The target is a cytosolic fatty-acid binding protein domain from Eucarida, a group of crustaceans. Its site combined a methionine-rich helical stretch with neighbouring strands and loops, and the binder was an 84-residue minibinder.

Target sequence: MRPIAIVSPSSSDASLLPGCSYPSTKMAKIAGTFNMTSSEGFDDFMKEIGVGMMMRKLGSTSKPEVTFAQKGDEWTMKTSTAMKTTEIKFMLGQEFDESTVDGRECKTTFTMEGDNLVQLQKSKGKEVKYTRSFSDTEMTMVCESNGVKCSRVYKRA

Starting binder: MSEEDFDKLFDKFREVSSFAIAGPNGPFDLDELSDMLTEEELEKYLKYSRAFDEFYEEQGYEDDDDGLSFEDIKEFMRKMEEKQ

The predicted pose of the binder on its target:
């Protein structure tokens, strides 16, 4: 009769095994609800992508709530303000049509780059990239287009 | 229009603007805004936005550090309403 070796449970050990990935560990931090707490460079970014002055100024104190949820391979991103909630649905790596904030039609893909969720919007002669990083306490979104960047920080609810 | 009705219209315009720029993917489709504003209100929003942008850009107001407040924008809109 062989003695049963007691294997120490450790999630970090599983994460280091060859051929093992972090899909559930990486993606576990994406799901949740996030409330915006700070924004830096957003006006210049919005101006770069073509948003008009009145809209930028009236919207400048916007502190939206964002919720990511997953069902199987399908993700939902909900954006909520005081009067309206909208959502988009996506699968990683699967291109879909959407409108940009400047009203252009684009092709959008959500992918993972390391631990970060990357949304790339492609239109004629323009690319807009949103890179979201996640922790136990925050989501940080870096927005960039044509060399102009902004950073928006959301606290995990 | 009464001052109360004007205050409500301004609040709607603020909320539409906040929603339109709330996320990186623009919900700035006129159909998506139609349940926030009536067709007449949406026409005013677009008209006032264009007039505001033209007027203040000519005077060198181009970013969020230019000293324009919500009350300055509201007064601009009030003057636009008075011209109706």
């Amino acid at each position: 009769m062989r003695p049963i070796a007691i294997v120490s449970p450790s999630s970090s050990d599983a994460s280091l095994l060859p051929g093992c990935s972090y899909p559930s560990t990486k993606m576990a931090k994406i799901a949740g609800t996030f409330n915006m707490t700070s924004s830096e460079g957003f006006d210049d970014f919005m101006k770069e992508i073509g948003v008009g002055m009145m809209m930028r100024k009236l919207g400048s104190t916007s502190k939206p709530e964002v919720t990511f949820a997953q069902k199987g391979d399908e993700w939902t991103m909900k954006t909520s303000t005081a009067m309206k909630t909208t959502e988009i649905k996506f699968m990683l790596g699967q291109e879909f049509d959407e409108s940009t904030v400047d009203g252009r039609e684009c092709k959008t893909t959500f992918t993972m780059e390391g631990d970060n969720l990357v949304q790339l919007q492609k239109s004629k002669g323009k690319e807009v990239k949103y890179t979201r990083s996640f922790s136990d306490t925050e989501m940080t979104m870096v927005c960039e287009s044509n060399g102009v960047k902004c950073s928006r920080v959301y606290k995990r609810a | 229009m009464s001052e109360e009705d004007f205050d409500k219209l301004f609040d709607k315009f603020r909320e539409v603007s906040s929603f339109a720029i709330a996320g990186p993917n623009g919900p700035f489709d006129l159909d998506e805004l139609s349940d926030m504003l009536t067709e007449e209100e949406l026409e005013k929003y677009l008209k006032y936005s264009r007039a505001f942008d033209e007027f203040y850009e000519e005077q060198g107001y181009e970013d969020d550090d230019d000293g324009l407040s919500f009350e300055d924008i509201k007064e601009f809109m009030r003057k636009m309403e008075e011209k109706q």

All structures and outcomes here were computed, and none was checked by experiment.

## Step 1: Leu68

When introduced into the starting binder, leucine 68 to alanine impaired predicted binding. This loop leucine had packed against the target's Lys57, which alanine hardly reached. The aliphatic stem of a lysine is a useful packing surface, and the shorter side chain probably left it uncovered.

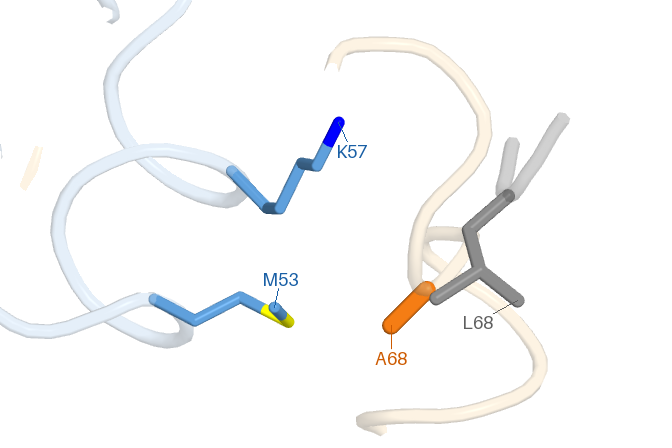
Leucine 68 to alanine near target Met53 and Lys57, with the old side chain gray, the new one orange and target residues blue. In every panel, a dashed line is a polar contact in that particular model; a bond that most other predictions lack is treated as absent in the text.

## Step 2: Met36, Phe52, Asp53 and Glu62

Methionine 36 to threonine, phenylalanine 52 to leucine, aspartate 53 to asparagine and glutamate 62 to leucine, applied together, yielded a looser predicted binder. Leu52 still packed on target Met53 and Met54, but Asn53 lost the aspartate's hydrogen bonds to their backbone. Thr36 only grazed target Lys84, and a backbone hydrogen bond from position 62 to target Lys47 disappeared. Any of these losses could have mattered.

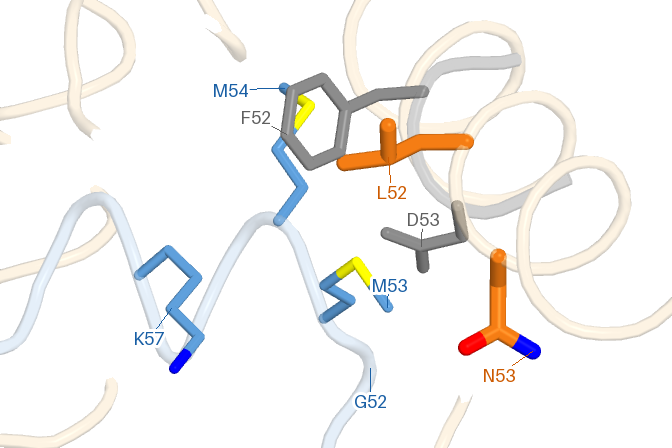
Phenylalanine 52 to leucine and aspartate 53 to asparagine beside target Gly52, Met53 and Met54.

## Step 3: Ala22, Gly26 and Asp53

Relative to the baseline, alanine 22 to glutamate, glycine 26 to serine and aspartate 53 to glutamine seemed to strongly disfavor the modelled complex. Glu22 gained a salt bridge to target Arg152. However, Ser26 lost the glycine's main-chain hydrogen bond with target Ser99, and Gln53 bonded to the backbone of target Met53 but no longer Met54. The new charge pair apparently could not compensate.

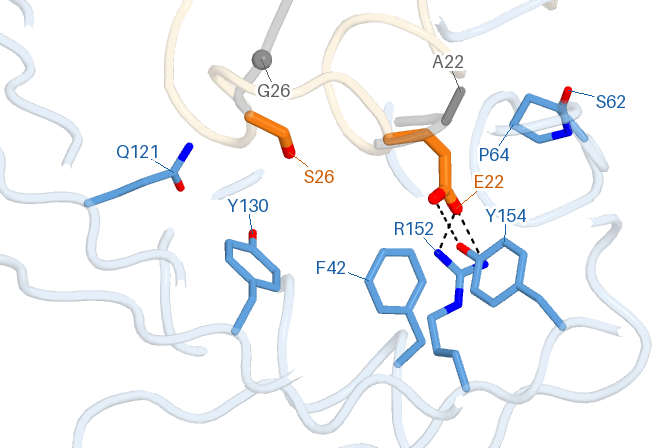
Alanine 22 to glutamate and glycine 26 to serine, with target Pro64, Gln121, Tyr130 and Arg152.

## Step 4: Ser18, Gly26 and Tyr45

Serine 18 to tyrosine, glycine 26 to phenylalanine and tyrosine 45 to phenylalanine appeared to impair predicted binding. Tyr18 packed on target Ser62, Pro64 and Thr81 but gave up the backbone hydrogen bond to Ser62. Replacing the glycine again removed the bond to target Ser99, while Phe45 kept its packing on target Met54 and Met55. Extra aromatic surface may have been a poor trade for those bonds.

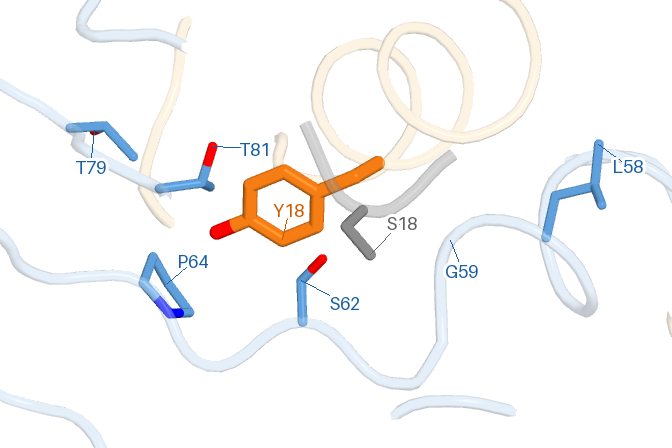
Serine 18 to tyrosine among target Ser62, Pro64 and Thr81.

## Step 5: Phe19, Asn25, Phe28 and Ile73

With phenylalanine 19 to glutamine, asparagine 25 to isoleucine, phenylalanine 28 to lysine and isoleucine 73 to histidine, predicted affinity fell sharply. Gln19 formed hydrogen bonds around target Thr81 and Thr86, and position 25 stayed marginal. Lys28 lost the packing on target Met55, and His73 lost target Met54 and Leu58, keeping only Lys57. Polar side chains were probably poor partners for this greasy helical face.

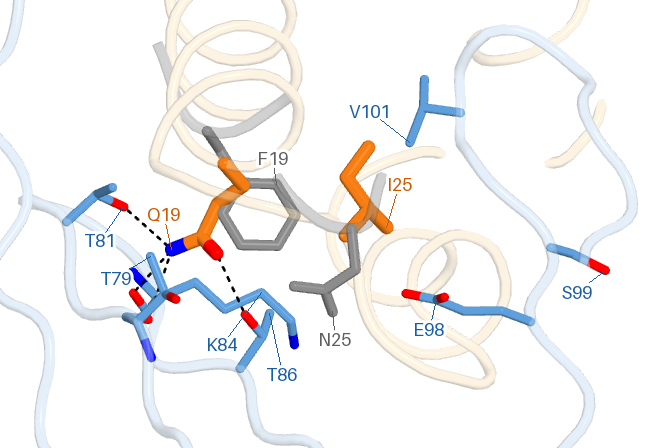
Asparagine 25 to isoleucine and phenylalanine 19 to glutamine, with target Thr81, Lys84, Thr86 and Ser99.

## Step 6: Phe13, Glu15, Phe52 and Phe70

Introducing phenylalanine 13 to leucine, glutamate 15 to leucine, phenylalanine 52 to asparagine and phenylalanine 70 to tyrosine severely impaired predicted binding. The variant could not be placed reliably, so its contacts offered no explanation. In the baseline, Glu15 had rested on target Met83, Phe52 on target Met53 and Met54, and Phe70 on target Leu58, which Phe13 only brushed.

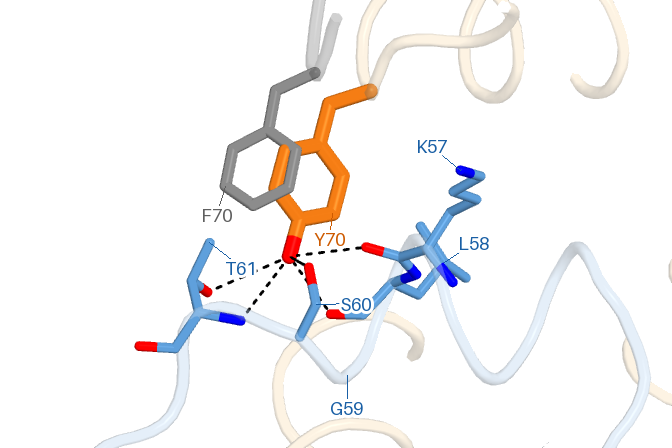
Phenylalanine 70 to tyrosine near target Lys57 and Leu58.

## Step 7: Phe70

Phenylalanine 70 to tyrosine, applied alone, yielded a looser predicted binder. The phenylalanine had packed on target Leu58, whereas tyrosine found no stable contact, and binder Ala20 and Val-like Ile21 slipped off target Met55. The added hydroxyl presumably fitted badly in this nonpolar spot. The drop was smaller than in step 6, suggesting that the other swaps there also contributed.

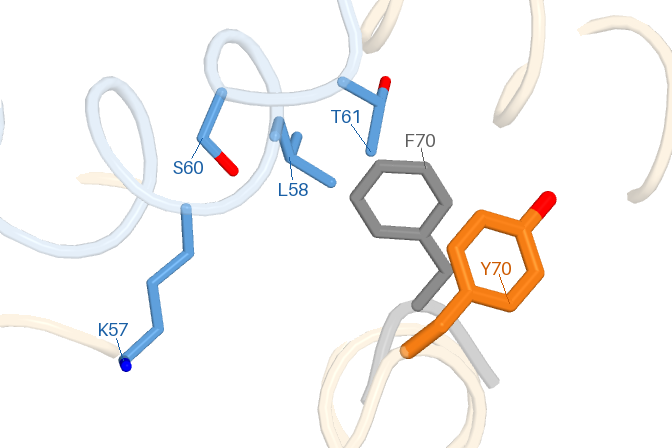
Phenylalanine 70 to tyrosine beside target Lys57, Leu58 and Thr61.

## Step 8: Met36

Relative to the baseline, methionine 36 to tyrosine seemed to disfavor the modelled complex. The ring kept target Lys84 and reached Met83, but binder Asp35 lost its salt bridge to Lys84 and binder Phe19 came off target Thr86. Flexible methionine may have fitted where a rigid ring disturbed its neighbours and the threonine of step 2 fell short.

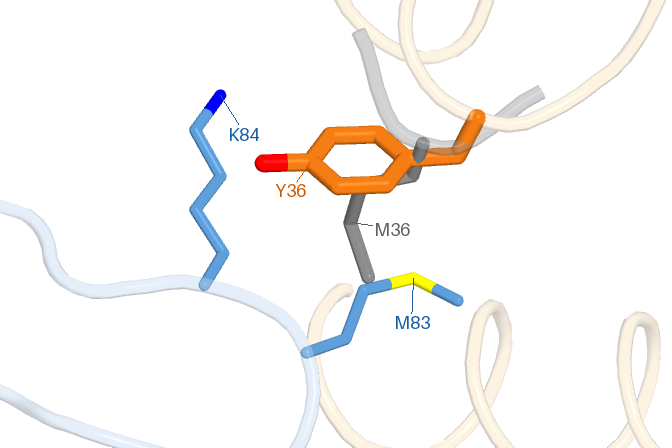
Methionine 36 to tyrosine against target Met83 and Lys84.

## Step 9: Ser18

Serine 18 to lysine appeared to improve predicted binding, and this variant became the baseline. Lysine kept the backbone hydrogen bond to target Ser62 while packing along Gly59, Thr61 and Ser62. It formed no salt bridge, so the gain plausibly came from a slender chain adding surface without sacrificing that bond, as Tyr18 had.

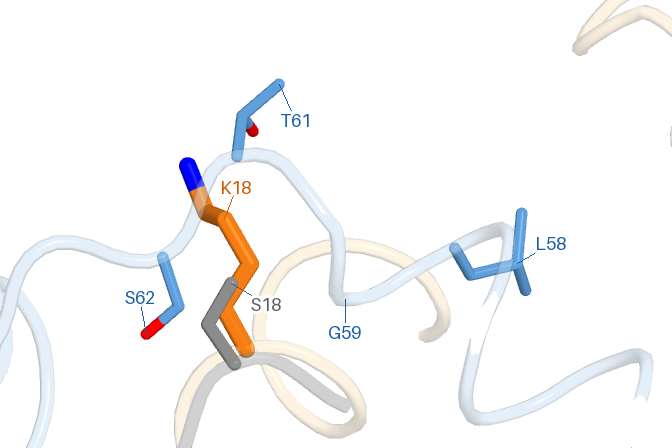
Serine 18 to lysine alongside target Gly59, Thr61 and Ser62.

## Step 10: Phe6, Pro24 and Asp65

With phenylalanine 6 to leucine, proline 24 to valine and aspartate 65 to alanine, predicted affinity rose, and all three were carried forward. Position 24 kept its backbone hydrogen bond to target Tyr130, but its packing moved from Tyr130 and Met141 to Phe42 and Val101, suitable partners for valine. Binder Asn25 took over the vacated surface and gained a backbone hydrogen bond to target Gln119. Ala65 newly packed on target Arg56 and Lys57, while position 6 stayed out of steady contact. A better-seated loop was a plausible cause, though no swap was isolated.

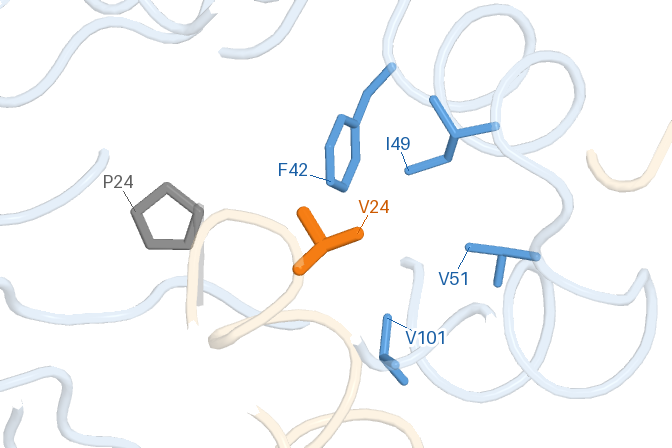
Proline 24 to valine near target Phe42 and Val101, with the old binder laid onto the new pose.

## Step 11: Phe28, Glu32 and Asp63

When introduced together, phenylalanine 28 to arginine, glutamate 32 to phenylalanine and aspartate 63 to proline greatly impaired predicted binding. In this baseline, Phe28 had packed on target Thr100 and Val101 and shared a main-chain hydrogen bond with Ser99. Arginine kept none of this, and binder Val24 and Asn25 lost their backbone bonds too, suggesting that the ring had steadied the loop. Phe32 lost a backbone bond to target Lys84, and Pro63 the salt bridge to target Arg56.

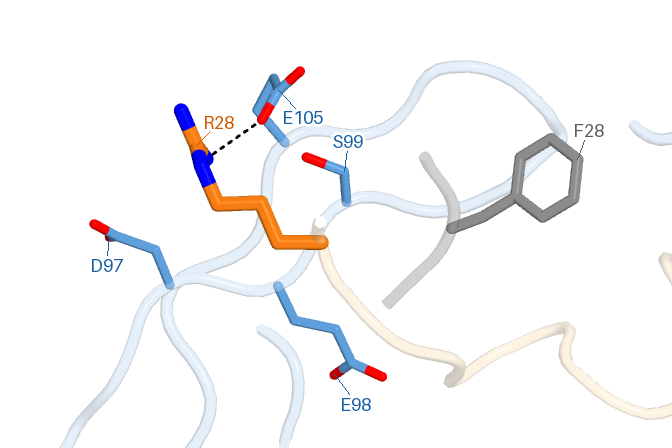
Phenylalanine 28 to arginine near target Asp97, Glu98 and Ser99, with the old binder laid onto the new pose.

## Step 12: Ser17, Tyr45 and Phe70

Serine 17 to glutamate, tyrosine 45 to phenylalanine and phenylalanine 70 to glutamate yielded a much looser predicted binder. Glu17 lay against target Met55, Leu58 and Gly59, and Glu70 lost the ring's packing on target Lys57 and Leu58. Phe45 still met target Met55. Placing carboxylates at this hydrophobic patch was the likelier cost.

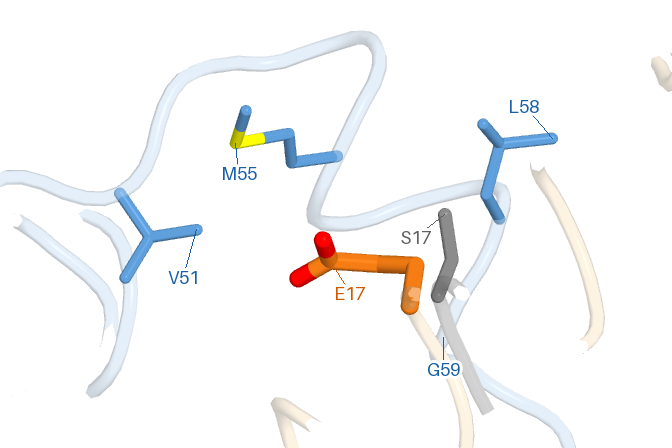
Serine 17 to glutamate beside target Met55, Leu58 and Gly59.

## Step 13: Phe19, Ala22, Ser49 and Phe70

Relative to the baseline, phenylalanine 19 to tryptophan, alanine 22 to proline, serine 49 to lysine and phenylalanine 70 to tryptophan seemed to strongly disfavor the modelled complex. No trustworthy arrangement emerged. The original residues had packed on target Lys84 and Thr86, Pro64, Met54, and Lys57 and Leu58, respectively. Crowding or a proline-distorted helix was conceivable, but no contacts were available to tell.

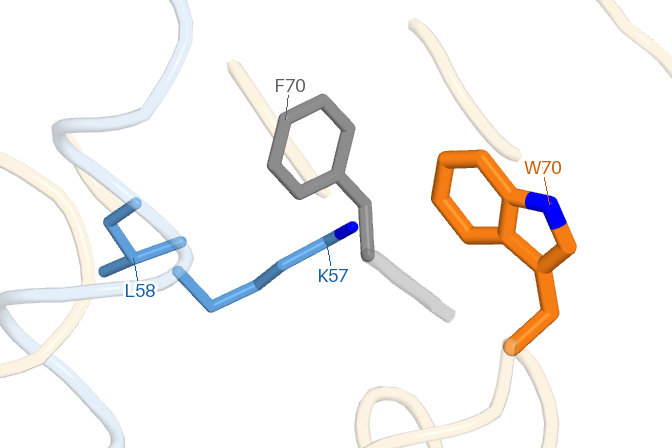
Phenylalanine 70 to tryptophan near target Lys57 and Leu58, with the variant laid onto the earlier design's pose.

## Step 14: Phe13, Asn25, Gly26 and Asp64

Phenylalanine 13 to leucine, asparagine 25 to serine, glycine 26 to tyrosine and aspartate 64 to methionine appeared to impair predicted binding substantially. Ser25 made backbone hydrogen bonds to target Gln119 and Gln121 but stopped packing on Tyr130 and Met141. Leu13 and Tyr26 made only glancing contacts. Met64 removed a like-charge approach to target Asp43 and packed on Lys57, yet did not rescue the variant. Lost packing or lost glycine flexibility may have unsettled the loop around binder position 25.

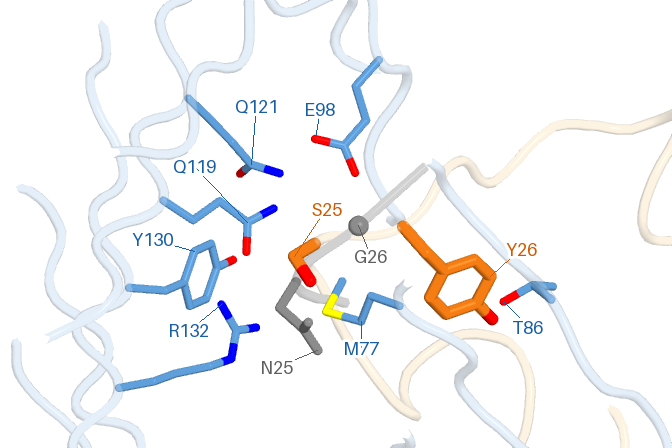
Asparagine 25 to serine and glycine 26 to tyrosine, with target Glu98, Gln119, Gln121 and Tyr130.

## Step 15: Ile21, Asn25, Pro27 and Asp63

With isoleucine 21 to valine, asparagine 25 to proline, proline 27 to serine and aspartate 63 to serine, predicted affinity increased, and all four were kept. Val21 retained target Phe42, Met46, Met55 and Gly59. Pro25 preserved both the backbone bond to target Gln119 and the packing on Tyr130 and Met141, perhaps while stiffening the loop. Ser27 added hydrogen bonds to target Glu98. Ser63 gave up the salt bridge to target Arg56, which was therefore apparently dispensable here. The credit belonged to the set.

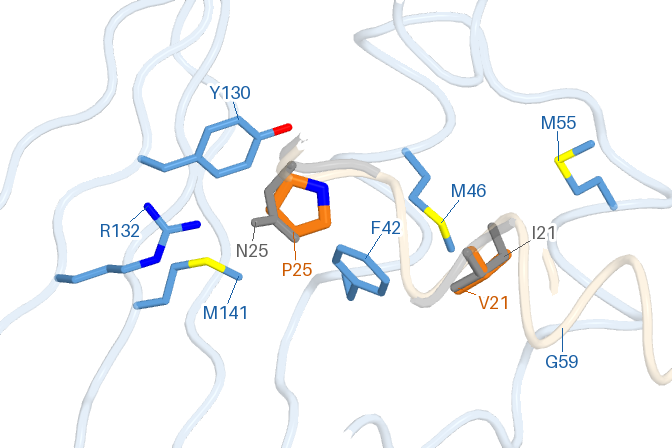
Isoleucine 21 to valine and asparagine 25 to proline, with target Phe42, Met46, Met55, Tyr130 and Met141.

## The resulting design

This variant, combining the swaps of steps 9, 10 and 15, was the best overall. Its interface was modelled confidently, and it was predicted to bind far better than the starting binder.

Final binder: MSEEDLDKLFDKFREVSKFAVAGVPGSFDLDELSDMLTEEELEKYLKYSRAFDEFYEEQGYESDADGLSFEDIKEFMRKMEEKQ

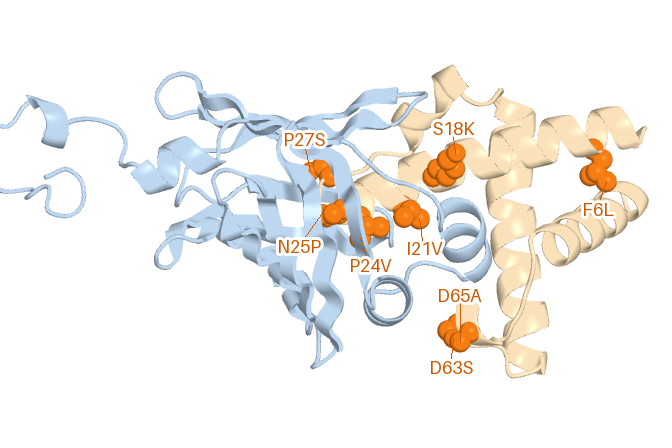
The final complex, with the target pale blue, the binder pale orange and side chains that differ from the start as orange spheres.

The predictions favored nonpolar cover for the target's Met53 to Leu58 stretch, supplied by binder Phe52, Leu68, Phe70 and Ile73, with Asp53 bonding to the target backbone. Single swaps supported leucine over alanine at 68, phenylalanine over tyrosine at 70, methionine over tyrosine at 36 beside target Lys84, and lysine over serine at 18 along target Gly59 to Ser62.

More tentatively, from grouped swaps, they favored branched hydrophobes at binder positions 21 and 24 against target Phe42 and Met46, proline at 25 on target Tyr130 and Met141, glycine at 26, a hydrogen-bond donor at 27 for target Glu98, and phenylalanine at 28 on target Val101. They argued against charged or polar replacements on the hydrophobic face, bulkier rings in places already filled, and new contacts bought by stripping packing or backbone hydrogen bonds from the rest of the site.